A surface of helices and short loops, rich in charged and polar side chains, is chemically awkward to bind: any polar group that gives up its water needs a new partner. That was the problem posed to an antibody Fv by the putative heat shock protein HspR of Microbacterium oxydans.

Target sequence: MDSSAHTRPVYTMSIAAELLNLPPATLRLYERKGLIDPARTEGGTRRYSAEDIDRMRRIAELQTDGVNLTGIGHVMGLQDENAELRASLDRHEPR

Starting heavy and light variable domains: VH: EVKLDETGGGLVQPGRPMKLSCVASGFTVSEYFINWVRQSPEKGLEWVAQIQEGDDGPETYYSDSVKGRFTISRDDSKSSVYLQMNNLRAEDMGIYYCTSNINFSIYWGQGTLVTVSA VL: DVVMTQTPLSLPVSLGDQASISCRSSQSLQPIYGKASLHWYLQKPGQSPKLLIYKVSNRASGVPDRFSGSGSGTDFTLKISRVEAEDLGVYFCSQQNFIPITFGGGTKLEIK

Computed backbone of the complex, before any changes:
Amino acid sequence: MDSSAHTRPVYTMSIAAELLNLPPATLRLYERKGLIDPARTEGGTRRYSAEDIDRMRRIAELQTDGVNLTGIGHVMGLQDENAELRASLDRHEPR
Amino acid sequence: EVKLDETGGGLVQPGRPMKLSCVASGFTVSEYFINWVRQSPEKGLEWVAQIQEGDDGPETYYSDSVKGRFTISRDDSKSSVYLQMNNLRAEDMGIYYCTSNINFSIYWGQGTLVTVSA
Amino acid sequence: DVVMTQTPLSLPVSLGDQASISCRSSQSLQPIYGKASLHWYLQKPGQSPKLLIYKVSNRASGVPDRFSGSGSGTDFTLKISRVEAEDLGVYFCSQQNFIPITFGGGTKLEIK
């Protein structure tokens, strides 16, 4: 049931941008700011996983909330840490 | 206190240029995206352009109706965002607002009226 | 582009009435987390739009609790439990999930 398990990088930038309804330049901005780290083919072409697309959608949503990109990095880091702590709790006390 | 203040509107003949200014206070203008939105009786509220956050060379986006004619820009030393409008048409008439999303809220200026008349 | 459709276009009321305004989007605004970036504004004559409801249901600062918002996906509603004279004007919904940002056509709340 955990969609985050789908980490295989299969989407091109053009497809990812289309799915997100964002300009490709915005996806490059997120990468330049260190908010996303997509896989690359041997030829250097970016490939995005479903997890990458979900992260970029979260970034765009936070940006729309008026959080600047530096602040988004902190929020996403805290969200990631929270998710890991909750997963750890489920492994020890599944309730 | 966040404030946005538009100036530069007025009467202009079709085909002529006009430049709008949006002066920001209460936040650092380069840290948030800024939109221009216009309002007319015929088309209602219509998004015009956006300038993204970032220092030198921020990304800019335009509606199809103004692409190629309008340029959004920013001068951080004056805490200002500009809309350069070239080749104005009757359908560009309306009240122009600058807006920004800041800390889980959305702020609008008071607007500046652009009238395009032969 | 996401089309936002508001109904009704005009809503005559008596003071003290309940009012309900619908906003529908041409595609889902459902985000990965939280609520849609679907916002409500009130515009009084001679003024700019003022934020009423942020992200579906969060009242902006200073907005009375007689205003409430709800909805998800493509269907959203603004309700006013007891209309007061200061509530008269034109209401707009807007989505910011997608570029271009798009707005509803407006609903004029006016005295019957």
């Amino acid at each position: 049931m955990d969609s985050s398990a789908h980490t295989r990088p299969v989407y091109t930038m053009s497809i990812a941008a289309e799915l997100l309804n964002l300009p490709p330049a915005t996806l490059r901005l997120y990468e330049r700011k260190g908010l996303i780290d997509p896989a690359r083919t041997e030829g250097g072409t970016r490939r995005y996983s479903a997890e990458d697309i979900d992260r970029m959608r979260r970034i765009a949503e936070l940006q729309t909330d008026g959080v600047n990109l530096t602040g988004i990095g902190h929020v996403m880091g805290l969200q990631d840490e929270n998710a890991e702590l909750r997963a750890s709790l489920d492994r020890h006390e599944p309730r | 206190e966040v404030k946005l203040d538009e100036t530069g509107g007025g009467l202009v003949q079709p085909g002529r240029p006009m430049k709008l200014s949006c002066v920001a206070s209460g936040f650092t203008v380069s840290e948030y995206f800024i939109n221009w939105v216009r309002q007319s009786p015929e088309k209602g509220l219509e998004w015009v352009a956006q300038i993204q956050e970032g220092d030198d060379g921020p990304e800019t986006y335009y509606s199809d109706s103004v692409k190629g004619r309008f340029t959004i820009s920013r001068d951080d030393s004056k805490s200002s965002v500009y809309l350069q409008m070239n080749n104005l048409r009757a359908e560009d008439m309306g009240i122009y607002y600058c807006t920004s999303n800041i800390n889980f809220s959305i702020y609008w200026g008071q607007g500046t009226l652009v009238t395009v008349s032969a | 582009d996401v089309v936002m459709t508001q109904t009704p276009l005009s809503l005559p009321v008596s003071l003290g009435d309940q009012a309900s305004i619908s906003c529908r989007s041409s595609q889902s605004l459902q985000p990965i987390y939280g609520k849609a970036s679907l916002h409500w504004y009130l515009q009084k004559p001679g003024q700019s739009p003022k934020l009423l409801i942020y992200k579906v249901s969060n009242r902006a600062s200073g907005v009375p609790d007689r205003f409430s918002g709800s909805g998800s996906g493509t269907d959203f509603t603004l309700k006013i439990s007891r209309v007061e004279a200061e509530d008269l004007g034109v209401y707009f919904c807007s989505q910011q999930n997608f570029i271009p940002i798009t707005f509803g056509g407006g609903t004029k709340l006016e005295i019957k």

Residues are numbered sequentially along each chain, and those marked heavy or light belong to the antibody. All structures and binding effects were computed, not measured. The starting design, the first running best, had no reliably modelled position on the target.

According to the prediction, the light S37Q+Q96S mutant bound worse than the running best. It lengthened a polar side chain in CDR-L1 and shortened one in CDR-L3, but without a trustworthy complex neither could be blamed.

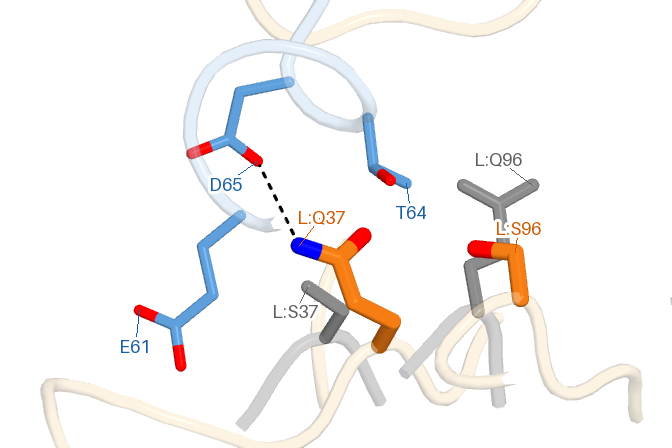
Light S37Q+Q96S near target Glu61, Thr64 and Asp65, with old side chains gray, new ones orange and target residues blue. These views use one predicted model apiece and draw its polar contacts as dashes; the description keeps to bonds found in a majority of the models.

In the heavy F33H mutant, predicted recognition was about equal to that of the running best. A more polar ring in CDR-H1 left the docking unresolved.

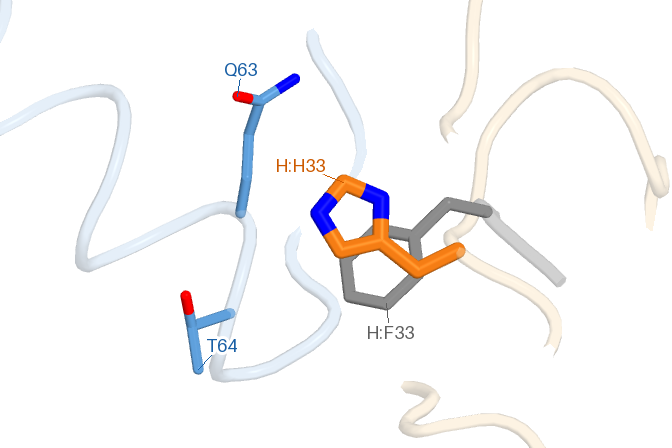
Heavy F33H with target Gln63 and Thr64.

Heavy Y32K+F104K with light Y33I was expected to make the binder stick less tightly. Aromatic rings disappeared from CDR-H1, CDR-H3 and CDR-L1 together, and no dependable contacts explained the loss.

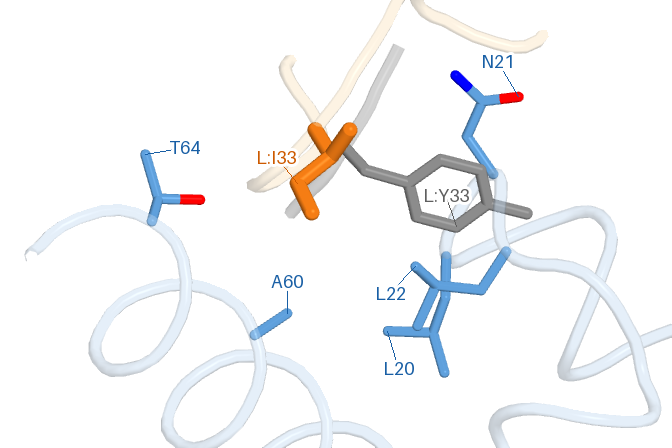
Light Y33I with target Leu20, Leu22, Ala60 and Thr64, the old binder superposed on the new pose.

The heavy Y32T+I102H mutant was predicted to bind worse than the running best. It removed a CDR-H1 ring and made CDR-H3 more polar, with the orientation still uncertain.

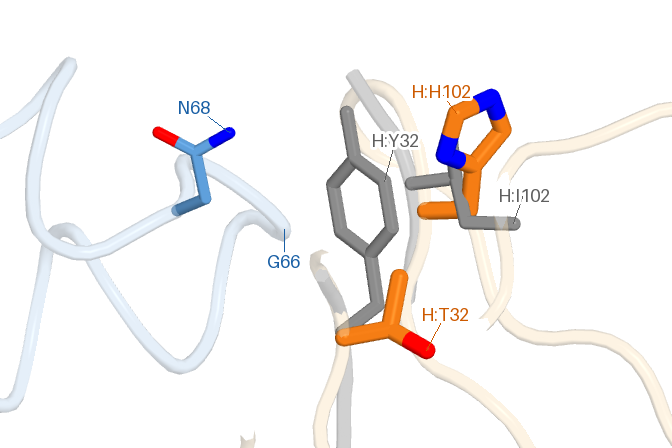
Heavy Y32T+I102H with target Gly66 and Asn68.

With heavy F33L+F104I, modelled recognition was poorer. Aliphatic side chains kept these positions hydrophobic, but there was no credible interface in which to judge their fit.

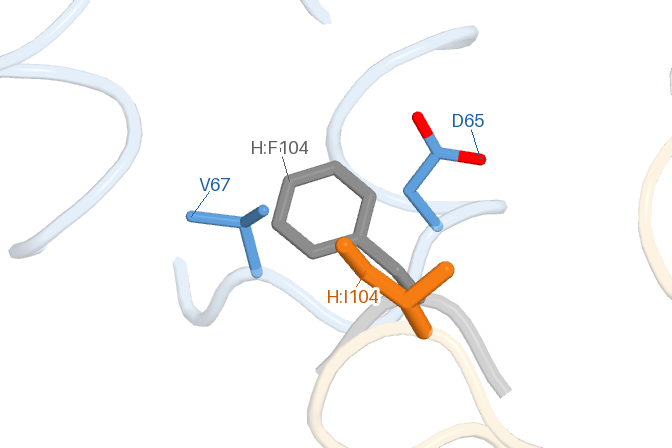
Heavy F104I with target Asp65 and Val67.

Heavy F104I with light I32L+F98W left the binder predicted to stick about as before. These conservative hydrophobic exchanges did not settle the docking either.

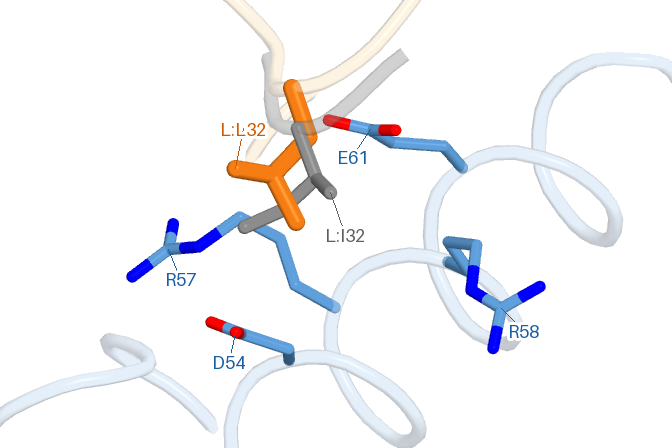
Light I32L with target Asp54, Arg57, Arg58 and Glu61.

The heavy F104G mutant bound worse in the prediction. Glycine removes the side chain and can loosen a loop, though the structures were too uncertain to say whether either mattered. The starting design remained the running best.

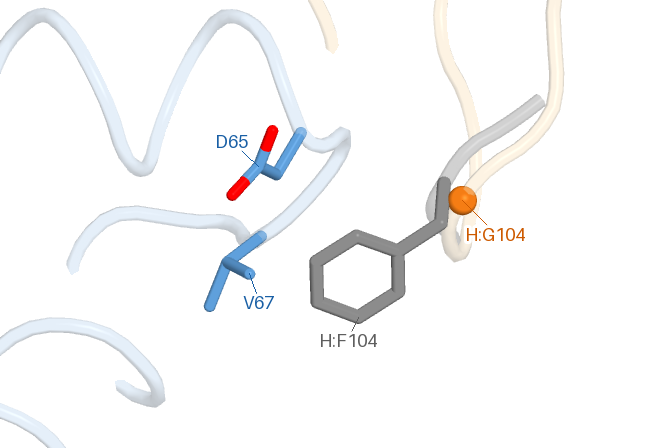
Heavy F104G with target Asp65 and Val67.

In the light I32Y+G34S mutant, predicted recognition improved, and a well-defined complex appeared. Light Tyr32 packed against target Arg57 and hydrogen-bonded through its backbone to target Glu61, which light Ser34 engaged with both backbone and hydroxyl. A ring lies well along an arginine, and a carboxylate welcomes such donors, so the pair plausibly anchored CDR-L1 on this helix. Both substitutions were carried forward.

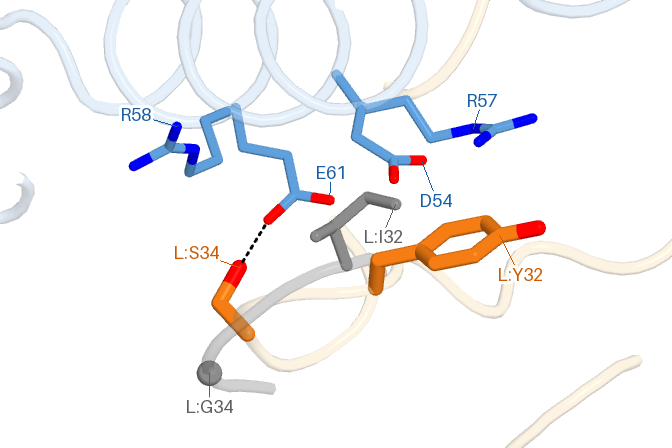
Light I32Y+G34S with target Asp54, Arg57, Arg58 and Glu61.

Heavy F33V+Q52F was predicted to make the binder stick far less tightly. Heavy Phe33 had rested on target Gln63 and Thr64, while heavy Gln52 in CDR-H2 had hydrogen-bonded to that same glutamine. The mutant could no longer be placed reliably, perhaps because it had given up both the ring and the polar partner for this patch.

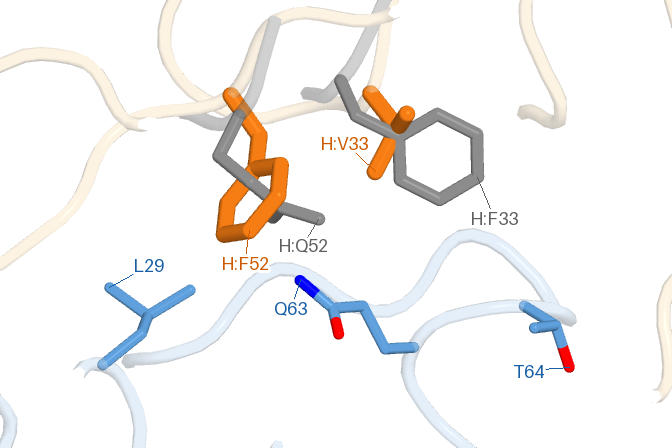
Heavy F33V+Q52F with target Leu29, Gln63 and Thr64, the mutant superposed on the earlier pose.

According to the prediction, the heavy N103W mutant bound far better than the running best. This CDR-H3 position kept its main-chain hydrogen bond with target Gly66, and the indole added packing on target Val67 and Gly71. A glycine leaves room for a broad ring beside the valine, and covering that nonpolar surface probably drove the gain. Nearby, heavy Glu53 replaced heavy Gln52 as the hydrogen-bonding partner of target Gln63. The tryptophan was kept.

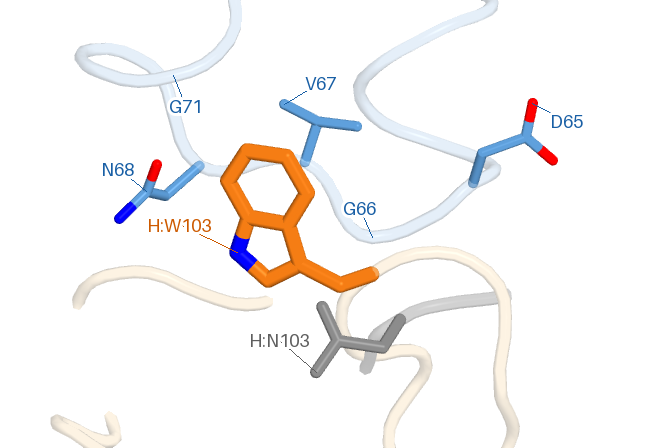
Heavy N103W with target Asp65, Gly66, Val67, Asn68 and Gly71.

In the light P31Y+Y33N+S34H mutant, computed recognition was far poorer. Light Tyr31 reached target Arg57, and light His34 still hydrogen-bonded to target Glu61. However, light Tyr33 had lain across target Arg57, Arg58 and Glu61 and bonded to the backbone of target Asp54, whereas asparagine made no lasting contact. Losing that ring was the likeliest cause, although it was not tested alone.

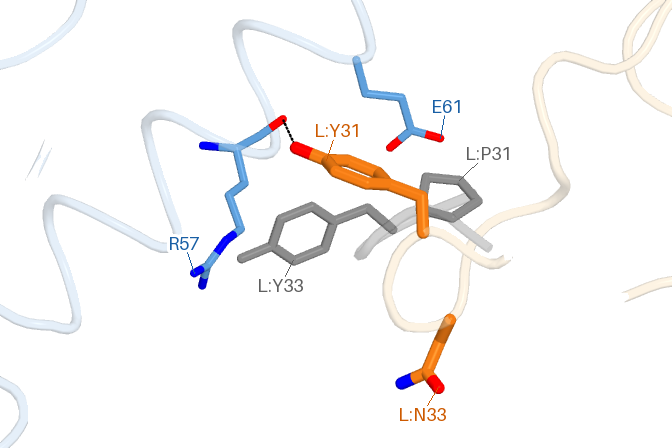
Light P31Y+Y33N with target Arg57 and Glu61, the old binder superposed on the new pose.

Heavy E53V with light P31R made the binder stick more tightly in the model. Heavy position 53 traded its contacts with target Gln63 for packing on target Leu69, a natural partner for valine. Light Pro31 had only grazed target Glu61, but arginine packed against it and formed a salt bridge. Either could account for the gain, and both entered the running best.

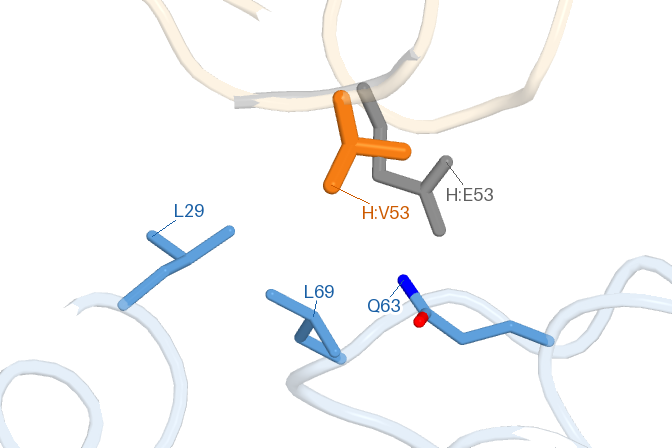
Heavy E53V with target Leu29, Gln63 and Leu69.

The heavy Y32L+W103N+F104Y mutant was predicted to bind far worse. Heavy Leu32 still packed on target Gly66 and Asn68 but lacked tyrosine's hydrogen bond to the latter, and heavy Tyr104 behaved much as phenylalanine had. Heavy Asn103 made main-chain bonds but left target Val67 and Gly71 without the indole. Given the earlier effect of tryptophan alone, this reversal probably explained much of the drop.

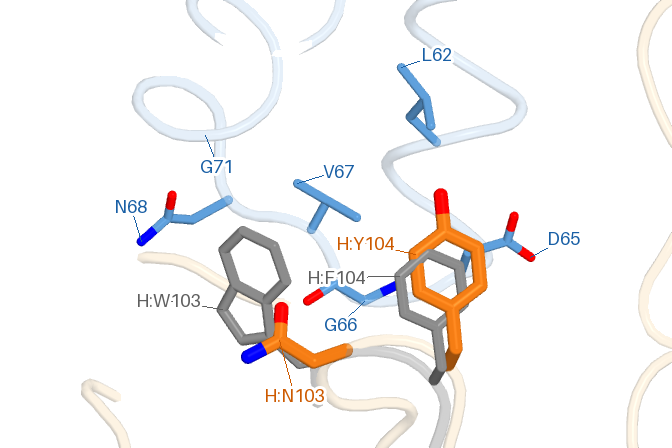
Heavy W103N+F104Y with target Asp65, Gly66, Val67, Asn68 and Gly71.

With light Q96A, predicted recognition matched that of the running best, which was retained. Neither side chain held steady contact with the target. The salt bridge from light Arg31 to target Glu61 vanished without evident cost, suggesting that it was dispensable.

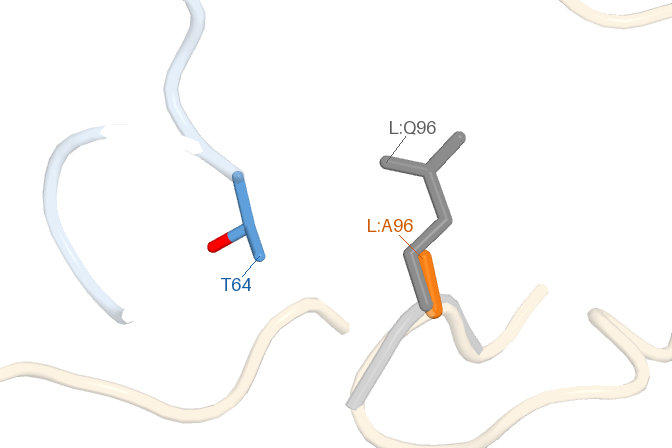
Light Q96A with target Thr64.

Heavy N101L with light Y32F left the binder sticking much as before in the prediction, and was not adopted. Heavy position 101 exchanged a hydrogen bond to the backbone of target Thr64 for packing on target Asp65. Light Phe32 preserved the tyrosine's contacts with target Arg57 and Glu61, implying that the hydroxyl contributed little.

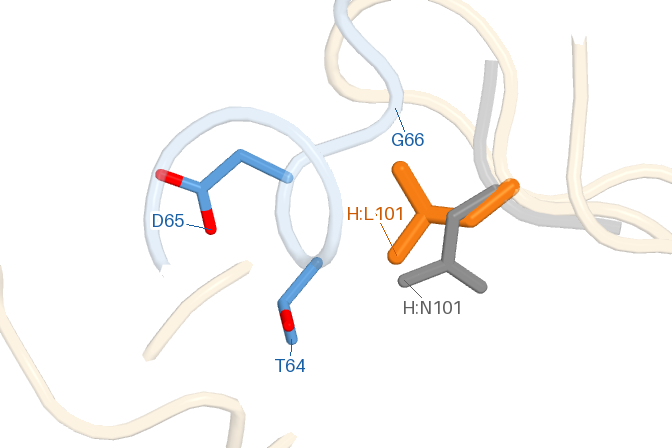
Heavy N101L with target Thr64, Asp65 and Gly66.

According to the prediction, the light Y33K+S34E+S37Y mutant bound worse. Light Lys33 found a salt bridge with target Asp54, but lost the ring's packing and put positive charge near target Arg57. Light Glu34 gave up serine's hydrogen bond to target Glu61, as one would expect of another carboxylate. Light Tyr37 gained packing and hydrogen bonds around target Glu61, Thr64 and Asp65, apparently too little to compensate.

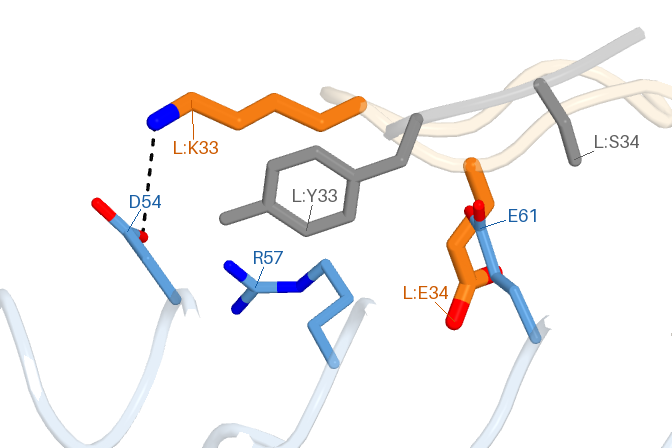
Light Y33K+S34E with target Asp54, Arg57 and Glu61, the old binder superposed on the new pose.

In the heavy E31H mutant, modelled recognition was far poorer. The CDR-H1 glutamate had hydrogen-bonded to target Asn68, whereas histidine merely packed against it, and a new salt bridge between heavy Asp55 and target Lys33 brought no rescue. The asparagine's amide seemed to favor a carboxylate partner, though that bond alone may not explain so large an effect.

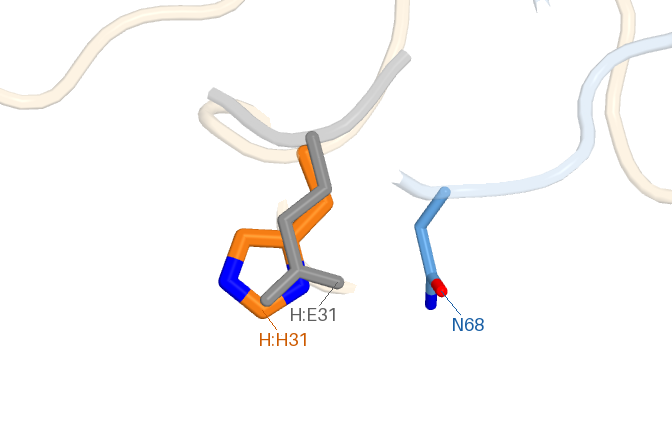
Heavy E31H with target Asn68.

Heavy E59Q+F104G with light Q96A was predicted to make the binder stick more tightly, and became the running best. Heavy Gln59 packed on target Pro23 as glutamate had, now without the charge, and light Ala96 just brushed target Thr64. Heavy Gly104 surrendered phenylalanine's packing on target Asp65 and Val67 and its main-chain bond to the aspartate. Light Arg31 and Ser34 ended up engaging target Asp65. The contacts did not readily explain the gain, and F104G alone had been unfavorable in the starting design, so its effect may depend on its companions.

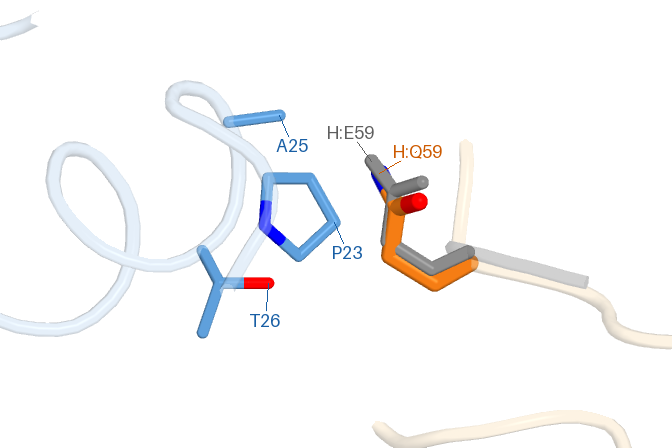
Heavy E59Q with target Pro23, Ala25 and Thr26.

That mutant was the best overall, with a confidently modelled interface and far better predicted binding than the start. It carried heavy E53V+E59Q+N103W+F104G and light P31R+I32Y+G34S+Q96A.

Final sequences: VH: EVKLDETGGGLVQPGRPMKLSCVASGFTVSEYFINWVRQSPEKGLEWVAQIQVGDDGPQTYYSDSVKGRFTISRDDSKSSVYLQMNNLRAEDMGIYYCTSNIWGSIYWGQGTLVTVSA VL: DVVMTQTPLSLPVSLGDQASISCRSSQSLQRYYSKASLHWYLQKPGQSPKLLIYKVSNRASGVPDRFSGSGSGTDFTLKISRVEAEDLGVYFCSQANFIPITFGGGTKLEIK

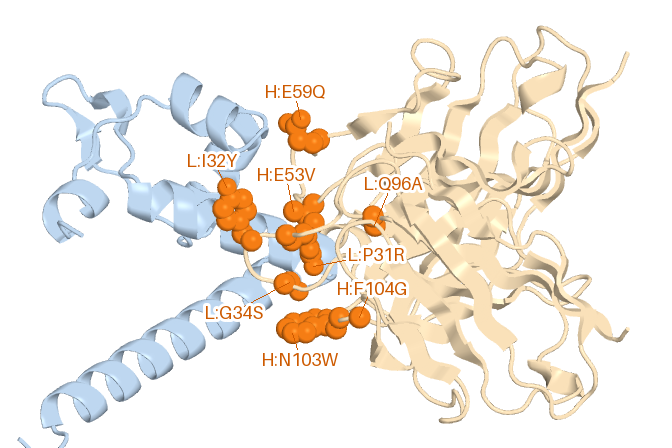
The final complex, with the target pale blue, the binder pale orange and side chains that differ from the start as orange spheres.

The predictions favored a binder that held both the target's charged helix and the loop after it. On the helix, they favored aromatic rings at light 32 and 33 against target Arg57, Arg58 and Glu61, and a small hydrogen-bond donor at light 34. The acidic target Glu61 and Asp65 were met by light Arg31, with light Lys55 also pairing with the aspartate.

Around the loop, the clearest preferences were tryptophan at heavy 103, over target Val67 and Gly71, and glutamate at heavy 31, facing target Asn68. Heavy Tyr32 also bonded to that asparagine, heavy Phe33 covered target Gln63, and a small hydrophobe at heavy 53 suited target Leu69. Heavy 101 and 104 and light 96 appeared more negotiable.

The predictions argued against losing heavy Trp103 or Glu31. Less directly, since the evidence came from combined substitutions, they discouraged stripping the ring from light 33, changing heavy Phe33 and Gln52 together, and placing like charges beside target Arg57 or Glu61.